# Side-chain substitutions in an antibody Fv against a DUF397 protein

The target was a DUF397 domain-containing protein from Actinomycetes.

Target sequence: MDTQPELDLLVPFRKSSYSNGGDNCVEVGITRDGRVAVRHSKHPELPPQVYTRDEWTAFLAGAKDGEFDLKP

Starting Fv, numbered sequentially along each chain: VH: DVQLQESGPGLVKPSQSLSLTCSVTGYSITGIYQWSWIRQFPGNKLEWMGYIFGKSYTKFNPSLKSRFSITRDTSKNQFFLKLNSVTTEDTATYYCTRVENLLGKMDFWGQGTSVTVSS VL: DIQLTQTTSSLSASLGDRVTISCRASQDIENFLNWYQQKPDGTVKLLIYYADTLYSGVPSRFTASGSGRDYSLAISNLEQEDIATYFCQQVDDHPWTFGGGTKLEIK

Predicted complex (target, then binder):
Amino acid sequence: MDTQPELDLLVPFRKSSYSNGGDNCVEVGITRDGRVAVRHSKHPELPPQVYTRDEWTAFLAGAKDGEFDLKP
Amino acid sequence: DVQLQESGPGLVKPSQSLSLTCSVTGYSITGIYQWSWIRQFPGNKLEWMGYIFGKSYTKFNPSLKSRFSITRDTSKNQFFLKLNSVTTEDTATYYCTRVENLLGKMDFWGQGTSVTVSS
Amino acid sequence: DIQLTQTTSSLSASLGDRVTISCRASQDIENFLNWYQQKPDGTVKLLIYYADTLYSGVPSRFTASGSGRDYSLAISNLEQEDIATYFCQQVDDHPWTFGGGTKLEIK
């Protein structure tokens, strides 16, 4: 078994409660060093995308302000 | 150093509105944290009232229904609570807090301000 | 709403003792629990987040553990400055809620 880069998670990958009935969900975890990992629930074998705390929090602020809402 | 300081009237009459100000120094309220109000009733019970995050996203304790709002003034680096139609059950010490992201931890608190609702 | 119960409302201990403060949630909160210290003058400080992670600058004599519904805070080698009321807080679901507090006195 070769080297496998593994995230050292503090908070394991979780789905939003809004995703509980869906097959394709975004999962979010938090590493022990404070980074945020994002993956597709059906593709856990793929490397997750990893962001700094500041990057993720800025994304959340924008999302809650509606910046990423789907618009006509 | 980040510091939070509550200010406002210490006495409010029933049925009126309570307004409090939190003045923040050492960090811009336009940053990436949530800004929250907590109150502590006589007998020590703490209640989370709500927070504001980003420009206008708010989340409130349902127990406050439509009586409660949080706003901010980025030019003064302040955020505010307004609680309408107060009763004596709103008598409490009010705290403002900074909430660090995903884990909901309140890493800075103001000193608290006492508010009595009495005729 | 998720209720947090701290069954001991006050406790008294001697300098140098170890004490344990319990917090029980009305449902599994998946370690989304924080601990705060409120000094007699009203000052509040964060001690522990995510069940057992020590906040920066908090003395290592503070430790915490738990999972599911049952959580605890332990304070070893009690010092005079530890006179305070200790609160747990859950952040698993809104509204965020606090335990009723445990007042620690040094006899």
């Amino acid at each position: 078994m070769d080297t496998q880069p593994e995230l050292d998670l503090l908070v394991p990958f979780r789905k939003s409660s809004y995703s509980n009935g869906g097959d394709n969900c975004v999962e979010v975890g938090i590493t022990r060093d404070g980074r945020v990992a994002v993956r597709h629930s059906k593709h856990p074998e793929l490397p997750p995308q990893v962001y700094t705390r500041d990057e993720w929090t800025a994304f959340l602020a924008g999302a809650k302000d509606g910046e990423f809402d789907l618009k006509p | 150093d980040v510091q939070l300081q509550e200010s406002g009237p210490g006495l409010v009459k029933p049925s009126q509105s309570l307004s409090l100000t939190c003045s923040v120094t050492g960090y811009s309220i336009t940053g990436i944290y949530q800004w929250s109000w907590i109150r502590q009733f006589p007998g020590n019970k703490l209640e989370w009232m709500g927070y504001i995050f980003g420009k206008s996203y708010t989340k409130f304790n349902p127990s406050l229904k439509s009586r409660f709002s949080i706003t901010r003034d980025t030019s003064k680096n302040q955020f505010f609570l307004k609680l309408n139609s107060v009763t004596t059950e709103d008598t409490a010490t009010y705290y403002c807090t900074r909430v660090e992201n995903l884990l909901g931890k309140m890493d800075f608190w103001g000193q608290g301000t006492s508010v009595t609702v009495s005729s | 709403d998720i209720q947090l119960t701290q069954t001991t409302s006050s406790l008294s201990a001697s300098l140098g003792d170890r004490v344990t403060i319990s917090c029980r949630a009305s449902q599994d909160i998946e370690n989304f629990l924080n601990w705060y210290q409120q000094k007699p003058d009203g000052t509040v400080k964060l001690l522990i987040y995510y069940a057992d992670t020590l906040y920066s600058g908090v003395p290592s004599r503070f430790t915490a553990s738990g999972s599911g519904r049952d959580y605890s805070l332990a304070i070893s080698n009690l010092e005079q400055e530890d006179i305070a009321t200790y609160f747990c807080q859950q952040v698993d679901d809104h509204p965020w809620t606090f335990g009723g507090g445990t007042k620690l006195e040094i006899k």

All structures and changes in binding described here were computed, and none was measured.

## The heavy-chain loops and their light-chain neighbours

The first mutant combined heavy Gly54Glu, Tyr57Leu and Lys105Arg with light Asp92Glu. Heavy Gly54 had made no consistent contact, heavy Tyr57 had rested against target Lys64, heavy Lys105 had sat near the similarly charged target Arg53, and light Asp92 had formed a salt bridge with target Arg14. The mutant ranked worse than the starting design, which remained the baseline. It could not be placed reliably on the target, so no contact explained the decline.

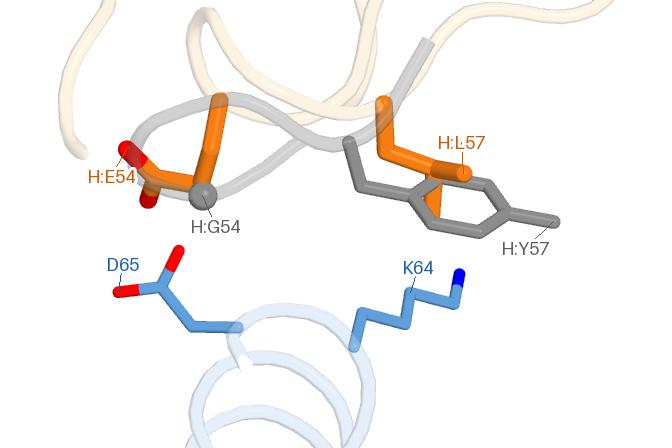
Heavy Tyr57Leu and Gly54Glu near target Lys64 and Asp65, with old side chains in gray, new ones in orange and target residues in blue. These views use one predicted model apiece and draw its polar contacts as dashes; the text goes by what most predictions agree on, which may be fewer bonds.

Heavy Leu102Val and Lys105Glu were next joined with light Phe32Gln. The leucine had touched target Ile30 and Val36, the lysine had neighboured target Arg53, and the phenylalanine had lain against target Arg14. The combination was predicted to be harmful, and its position on the target was uncertain. Lost nonpolar surface may have outweighed any relief of charge repulsion.

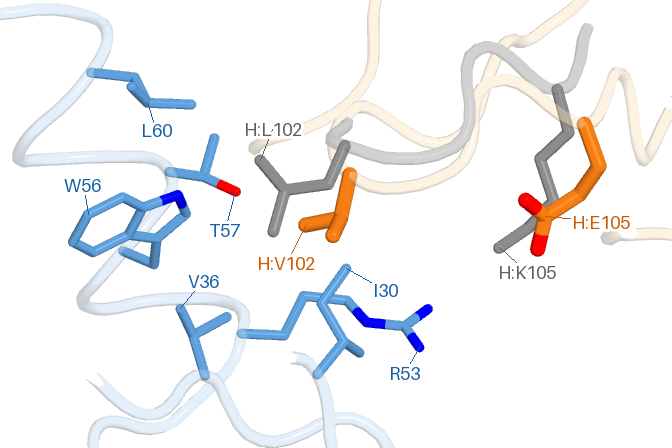
Heavy Leu102Val and Lys105Glu with target Ile30, Val36, Arg53 and Trp56.

Another mutant carried heavy Tyr57Met, Glu100Arg and Asn101Phe with light Tyr50Leu. In that order, the original residues had touched target Lys64, paired with target Arg53, grazed target Thr57 and covered target Leu10 and Val11. It scored below the baseline and gave no dependable model of the complex. Replacing the acidic partner of target Arg53 with another positive charge was one plausible cause.

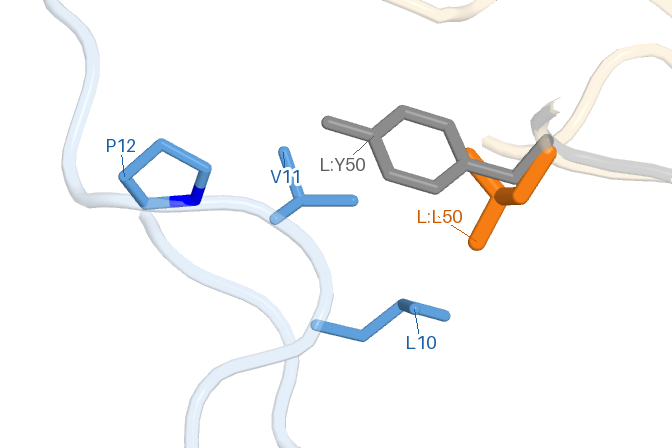
Light Tyr50Leu, overlaid on the baseline pose, with target Leu10, Val11 and Pro12.

## The face of the target helix

Heavy Ile32Val, Phe53Val and Gly54Val were tested with light Tyr50Glu. The isoleucine had met target Asp54 and Thr57, while the phenylalanine had spanned target Thr57, Leu60, Ala61 and Lys64. The glycine had lacked a steady partner, and the tyrosine had covered target Leu10 and Val11. The set was computed to be unfavorable. No reliable arrangement emerged, although smaller side chains on the helix and a charge beside nonpolar residues could both have impaired packing.

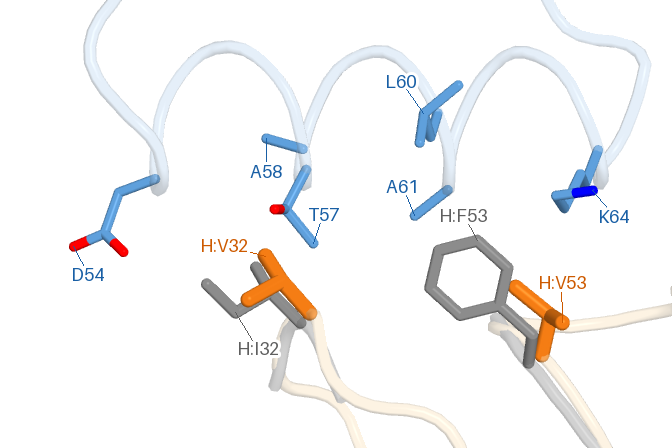
Heavy Ile32Val and Phe53Val, overlaid on the baseline pose, with target Asp54, Thr57, Leu60, Ala61 and Lys64.

Heavy Tyr57Phe alone removed the hydroxyl from the ring lying against target Lys64. It was predicted to be harmless but offered no clear gain, and it was not kept. Phenylalanine preserved the contact, suggesting that the ring did the packing.

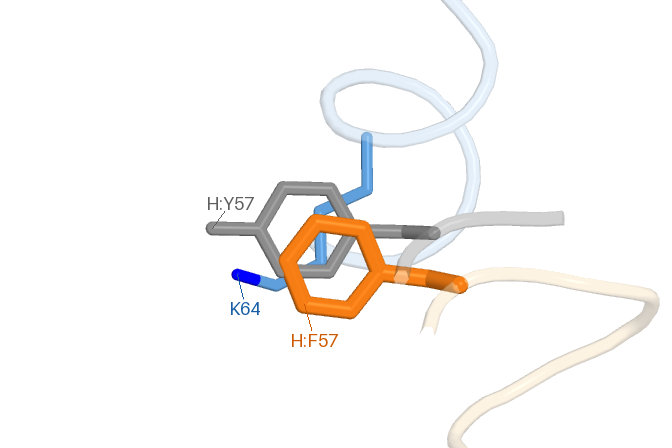
Heavy Tyr57Phe beside target Lys64.

Heavy Ile32Leu moved the branch point of a side chain that had touched target Asp54 and Thr57. This mutant ranked better and became the baseline. Leucine kept both contacts, reached target Ala58 and made a backbone hydrogen bond with target Arg53, although light Asp92 lost its salt bridge to target Arg14. Because the two side chains are isomers, the advantage probably lay in a shape better suited to the helix.

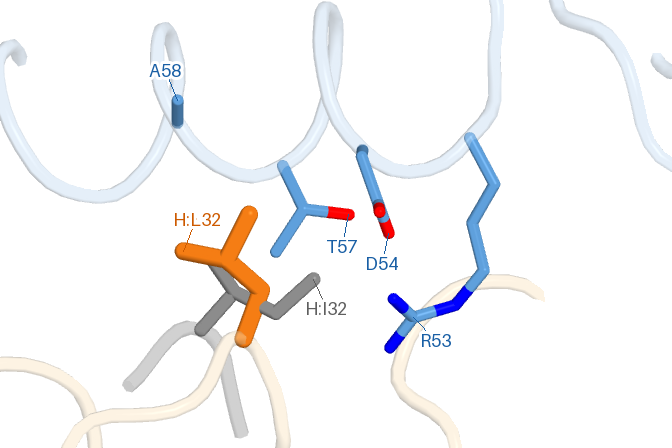
Heavy Ile32Leu with target Arg53, Asp54, Thr57 and Ala58.

## Target Arg53, Lys64 and the light-chain edge

Heavy Glu100Asp and Asn101Ala were combined with light Thr53Val. In the baseline, the glutamate had lain against target Arg53 in a salt bridge, the asparagine had hydrogen-bonded to target Arg53 and Thr57, and the threonine had only brushed target Leu10. Predicted to be helpful together, all three substitutions were carried forward. Aspartate retained the salt bridge, alanine gave up the hydrogen bonds, and valine settled against target Leu10, while heavy Leu102 gained contact with target Trp56. Added nonpolar packing may have more than offset the lost bonds, but no substitution was isolated.

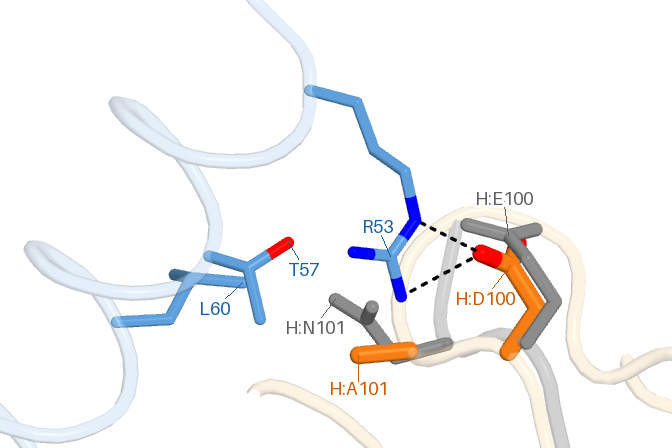
Heavy Asn101Ala and Glu100Asp with target Arg53, Thr57 and Leu60.

Heavy Tyr57Phe was then made in this baseline, where the tyrosine still leaned on target Lys64. The mutant scored about level and was set aside. The contact again survived without the hydroxyl.

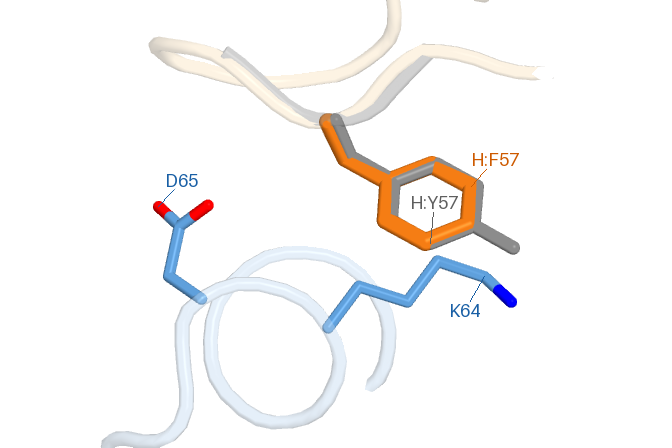
Heavy Tyr57Phe with target Lys64 and Asp65.

The next mutant brought together heavy Asp100Asn, light Phe32Ala and light Asp92Thr. Heavy Asp100 had paired with target Arg53, while light Phe32 had pressed against target Arg14 and light Asp92 had scarcely reached it. The result was computed to be unfavorable. Asparagine only grazed target Arg53, and neither new light-chain residue held a contact. Loss of the charge pair, the aromatic packing or both was the likely cause.

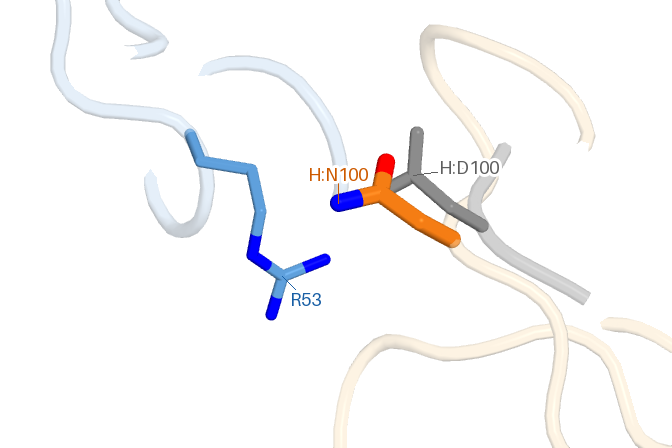
Heavy Asp100Asn beside target Arg53.

Light Asp93Thr altered a residue with no persistent target contact. It was predicted to be essentially neutral, and the baseline stood. Threonine was equally unengaged, which probably explained the indifference.

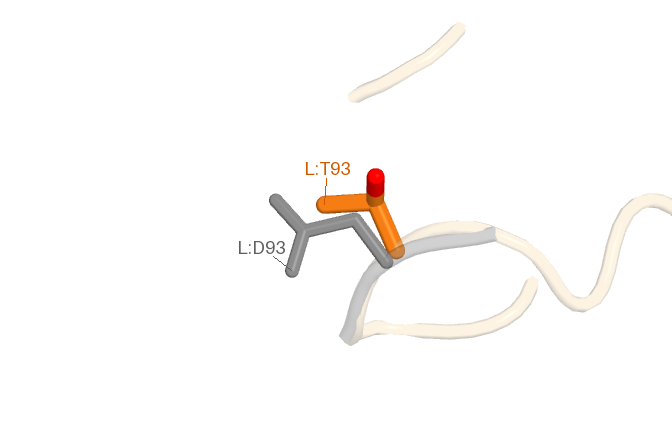
Light Asp93Thr, with no target residue near enough to be drawn.

## The helix contacts and the target's N-terminal loop

Heavy Leu32Ala, Tyr33Leu, Phe53Met and Asp100Glu were introduced together. The leucine had contacted target Arg53, Asp54, Thr57 and Ala58, and the phenylalanine target Thr57, Leu60, Ala61 and Lys64. The tyrosine and aspartate had both engaged target Arg53. This mutant scored far below the baseline. On the target, alanine reached only Thr57, methionine only Leu60 and Ala61, and the new leucine nothing consistently. Glutamate preserved the salt bridge and heavy Leu102 picked up target Ile30, so thinner packing along the helix seemed the likeliest explanation.

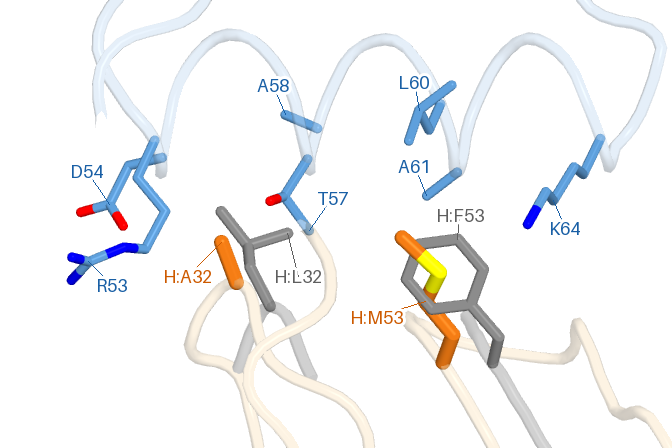
Heavy Phe53Met and Leu32Ala with target Arg53, Asp54, Thr57, Ala58, Leu60, Ala61 and Lys64.

Heavy Leu32Arg placed a long, charged side chain where leucine had met target Arg53, Asp54, Thr57 and Ala58. The substitution was predicted to be harmful. Arginine kept the backbone hydrogen bond and the packing against target Thr57 and Ala58 but left target Asp54, and heavy Phe53 lost target Thr57. The site appeared to prefer leucine's nonpolar shape despite the nearby acid.

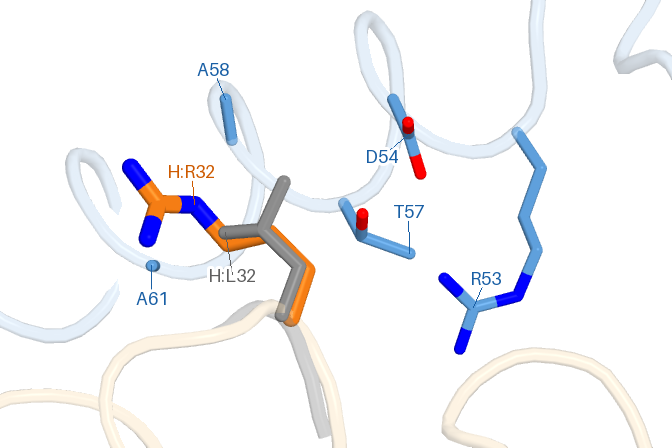
Heavy Leu32Arg with target Arg53, Asp54, Thr57, Ala58 and Ala61.

Heavy Ile29Val, Tyr57Phe and Gly104His were combined with light Phe32Trp. Of the replaced residues, only heavy Tyr57 and light Phe32 had held contacts, with target Lys64 and Arg14 respectively. The mutant scored above the baseline and replaced it. Tryptophan spanned target Val11 and Arg14, heavy Phe57 stayed on target Lys64, and heavy Val29 and His104 found no steady partner. Elsewhere, heavy Leu32 exchanged target Asp54 for Ala61 and heavy Leu103 gained target Leu10, while heavy Phe53 lost target Thr57 and light Glu30 lost its salt bridge to target Arg14. The broader tryptophan ring may have contributed, but its effect could not be separated from those of the other substitutions.

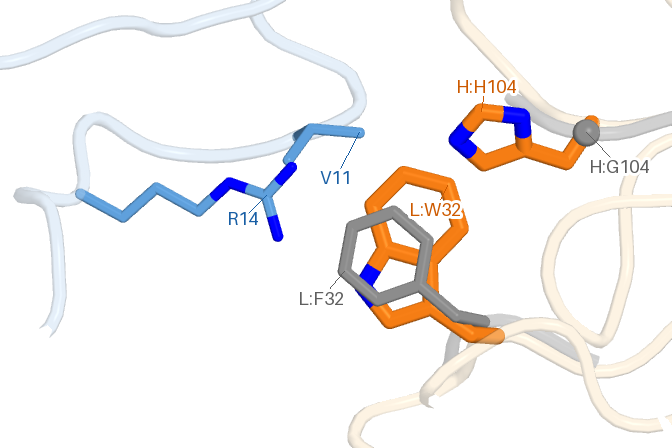
Light Phe32Trp and heavy Gly104His with target Val11 and Arg14.

Heavy Leu32Asn, Phe57Leu and Leu103Ile followed. Heavy Leu32 had covered target Thr57, Ala58 and Ala61, heavy Phe57 had touched target Lys64, and heavy Leu103 had bridged target Leu10 and Ile30. The mutant ranked far worse. Asparagine lost target Ala61 and isoleucine lost target Leu10, although heavy Leu57 added target Asp65. Heavy Leu102 also traded target Trp56 for Ile30. Poorer hydrophobic packing at several sites probably accounted for the drop.

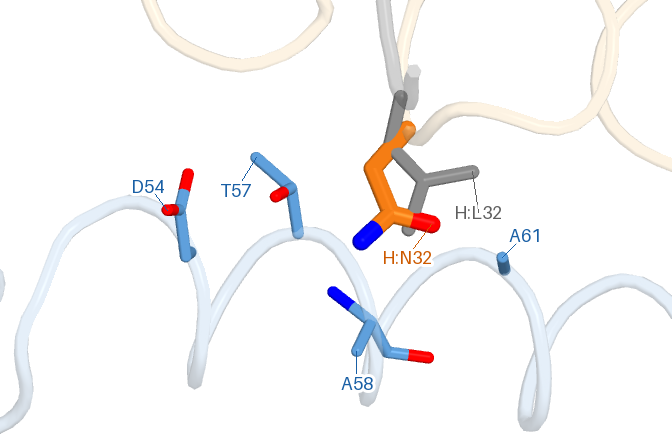
Heavy Leu32Asn with target Asp54, Thr57, Ala58 and Ala61.

Heavy Phe53Gly removed the ring that had lain across target Leu60, Ala61 and Lys64. This single substitution was computed to be strongly unfavorable. Glycine made no lasting contact, heavy Leu32 lost target Ala61, and heavy Leu102 shifted from target Trp56 to Ile30. A new backbone hydrogen bond between heavy Lys55 and target Asp65 evidently did not compensate. The ring probably both covered the helix and steadied the other contacts.

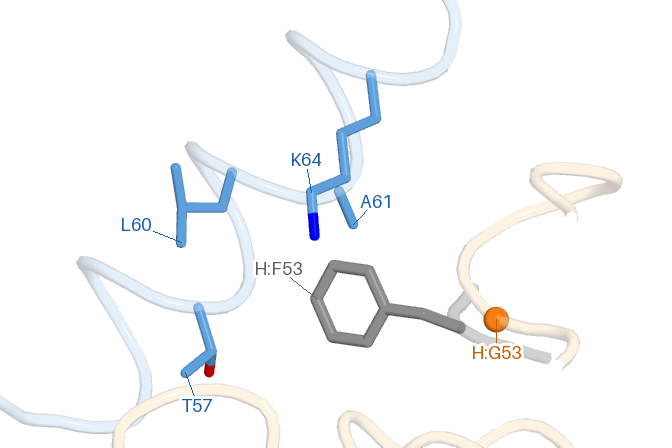
Heavy Phe53Gly with target Thr57, Leu60, Ala61 and Lys64.

## The interface as a whole

The best design carried heavy Ile29Val, Ile32Leu, Tyr57Phe, Glu100Asp, Asn101Ala and Gly104His with light Phe32Trp and Thr53Val. It ranked far better than the start, and its interface was predicted with moderate confidence.

Final Fv: VH: DVQLQESGPGLVKPSQSLSLTCSVTGYSVTGLYQWSWIRQFPGNKLEWMGYIFGKSFTKFNPSLKSRFSITRDTSKNQFFLKLNSVTTEDTATYYCTRVDALLHKMDFWGQGTSVTVSS VL: DIQLTQTTSSLSASLGDRVTISCRASQDIENWLNWYQQKPDGTVKLLIYYADVLYSGVPSRFTASGSGRDYSLAISNLEQEDIATYFCQQVDDHPWTFGGGTKLEIK

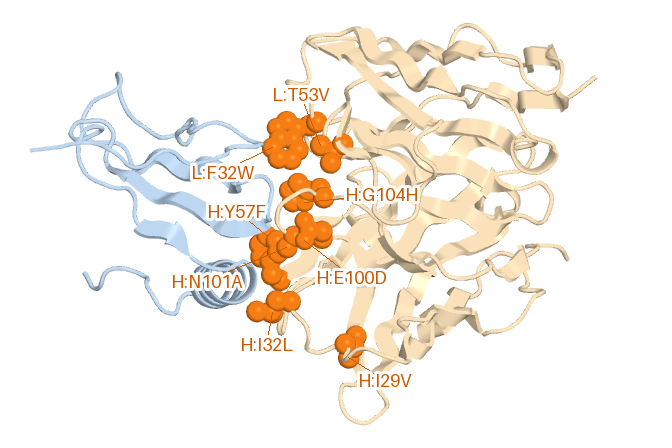
The final complex, with the target in pale blue, the binder in pale orange and side chains that differ from the start as orange spheres.

The predictions favored a largely nonpolar interface. On the target helix, they preferred leucine at heavy 32 against target Thr57, Ala58 and Ala61, and phenylalanine at heavy 53 across target Leu60, Ala61 and Lys64. Tyrosine and phenylalanine served about equally at heavy 57. Single substitutions supported all three conclusions.

Less directly, the combined mutants favored an acid at heavy 100 facing target Arg53, leucine at heavy 102 against target Val36 and Trp56, and leucine at heavy 103 against target Leu10 and Ile30. They also favored aromatic rings at light 32 and 50, with valine at light 53, to cover target Leu10, Val11 and Arg14. The predictions argued against stripping the ring from heavy 53 or placing arginine at heavy 32 and, more tentatively, against small or polar residues at heavy 32, loss of the negative charge at heavy 100 and removal of the light-chain rings.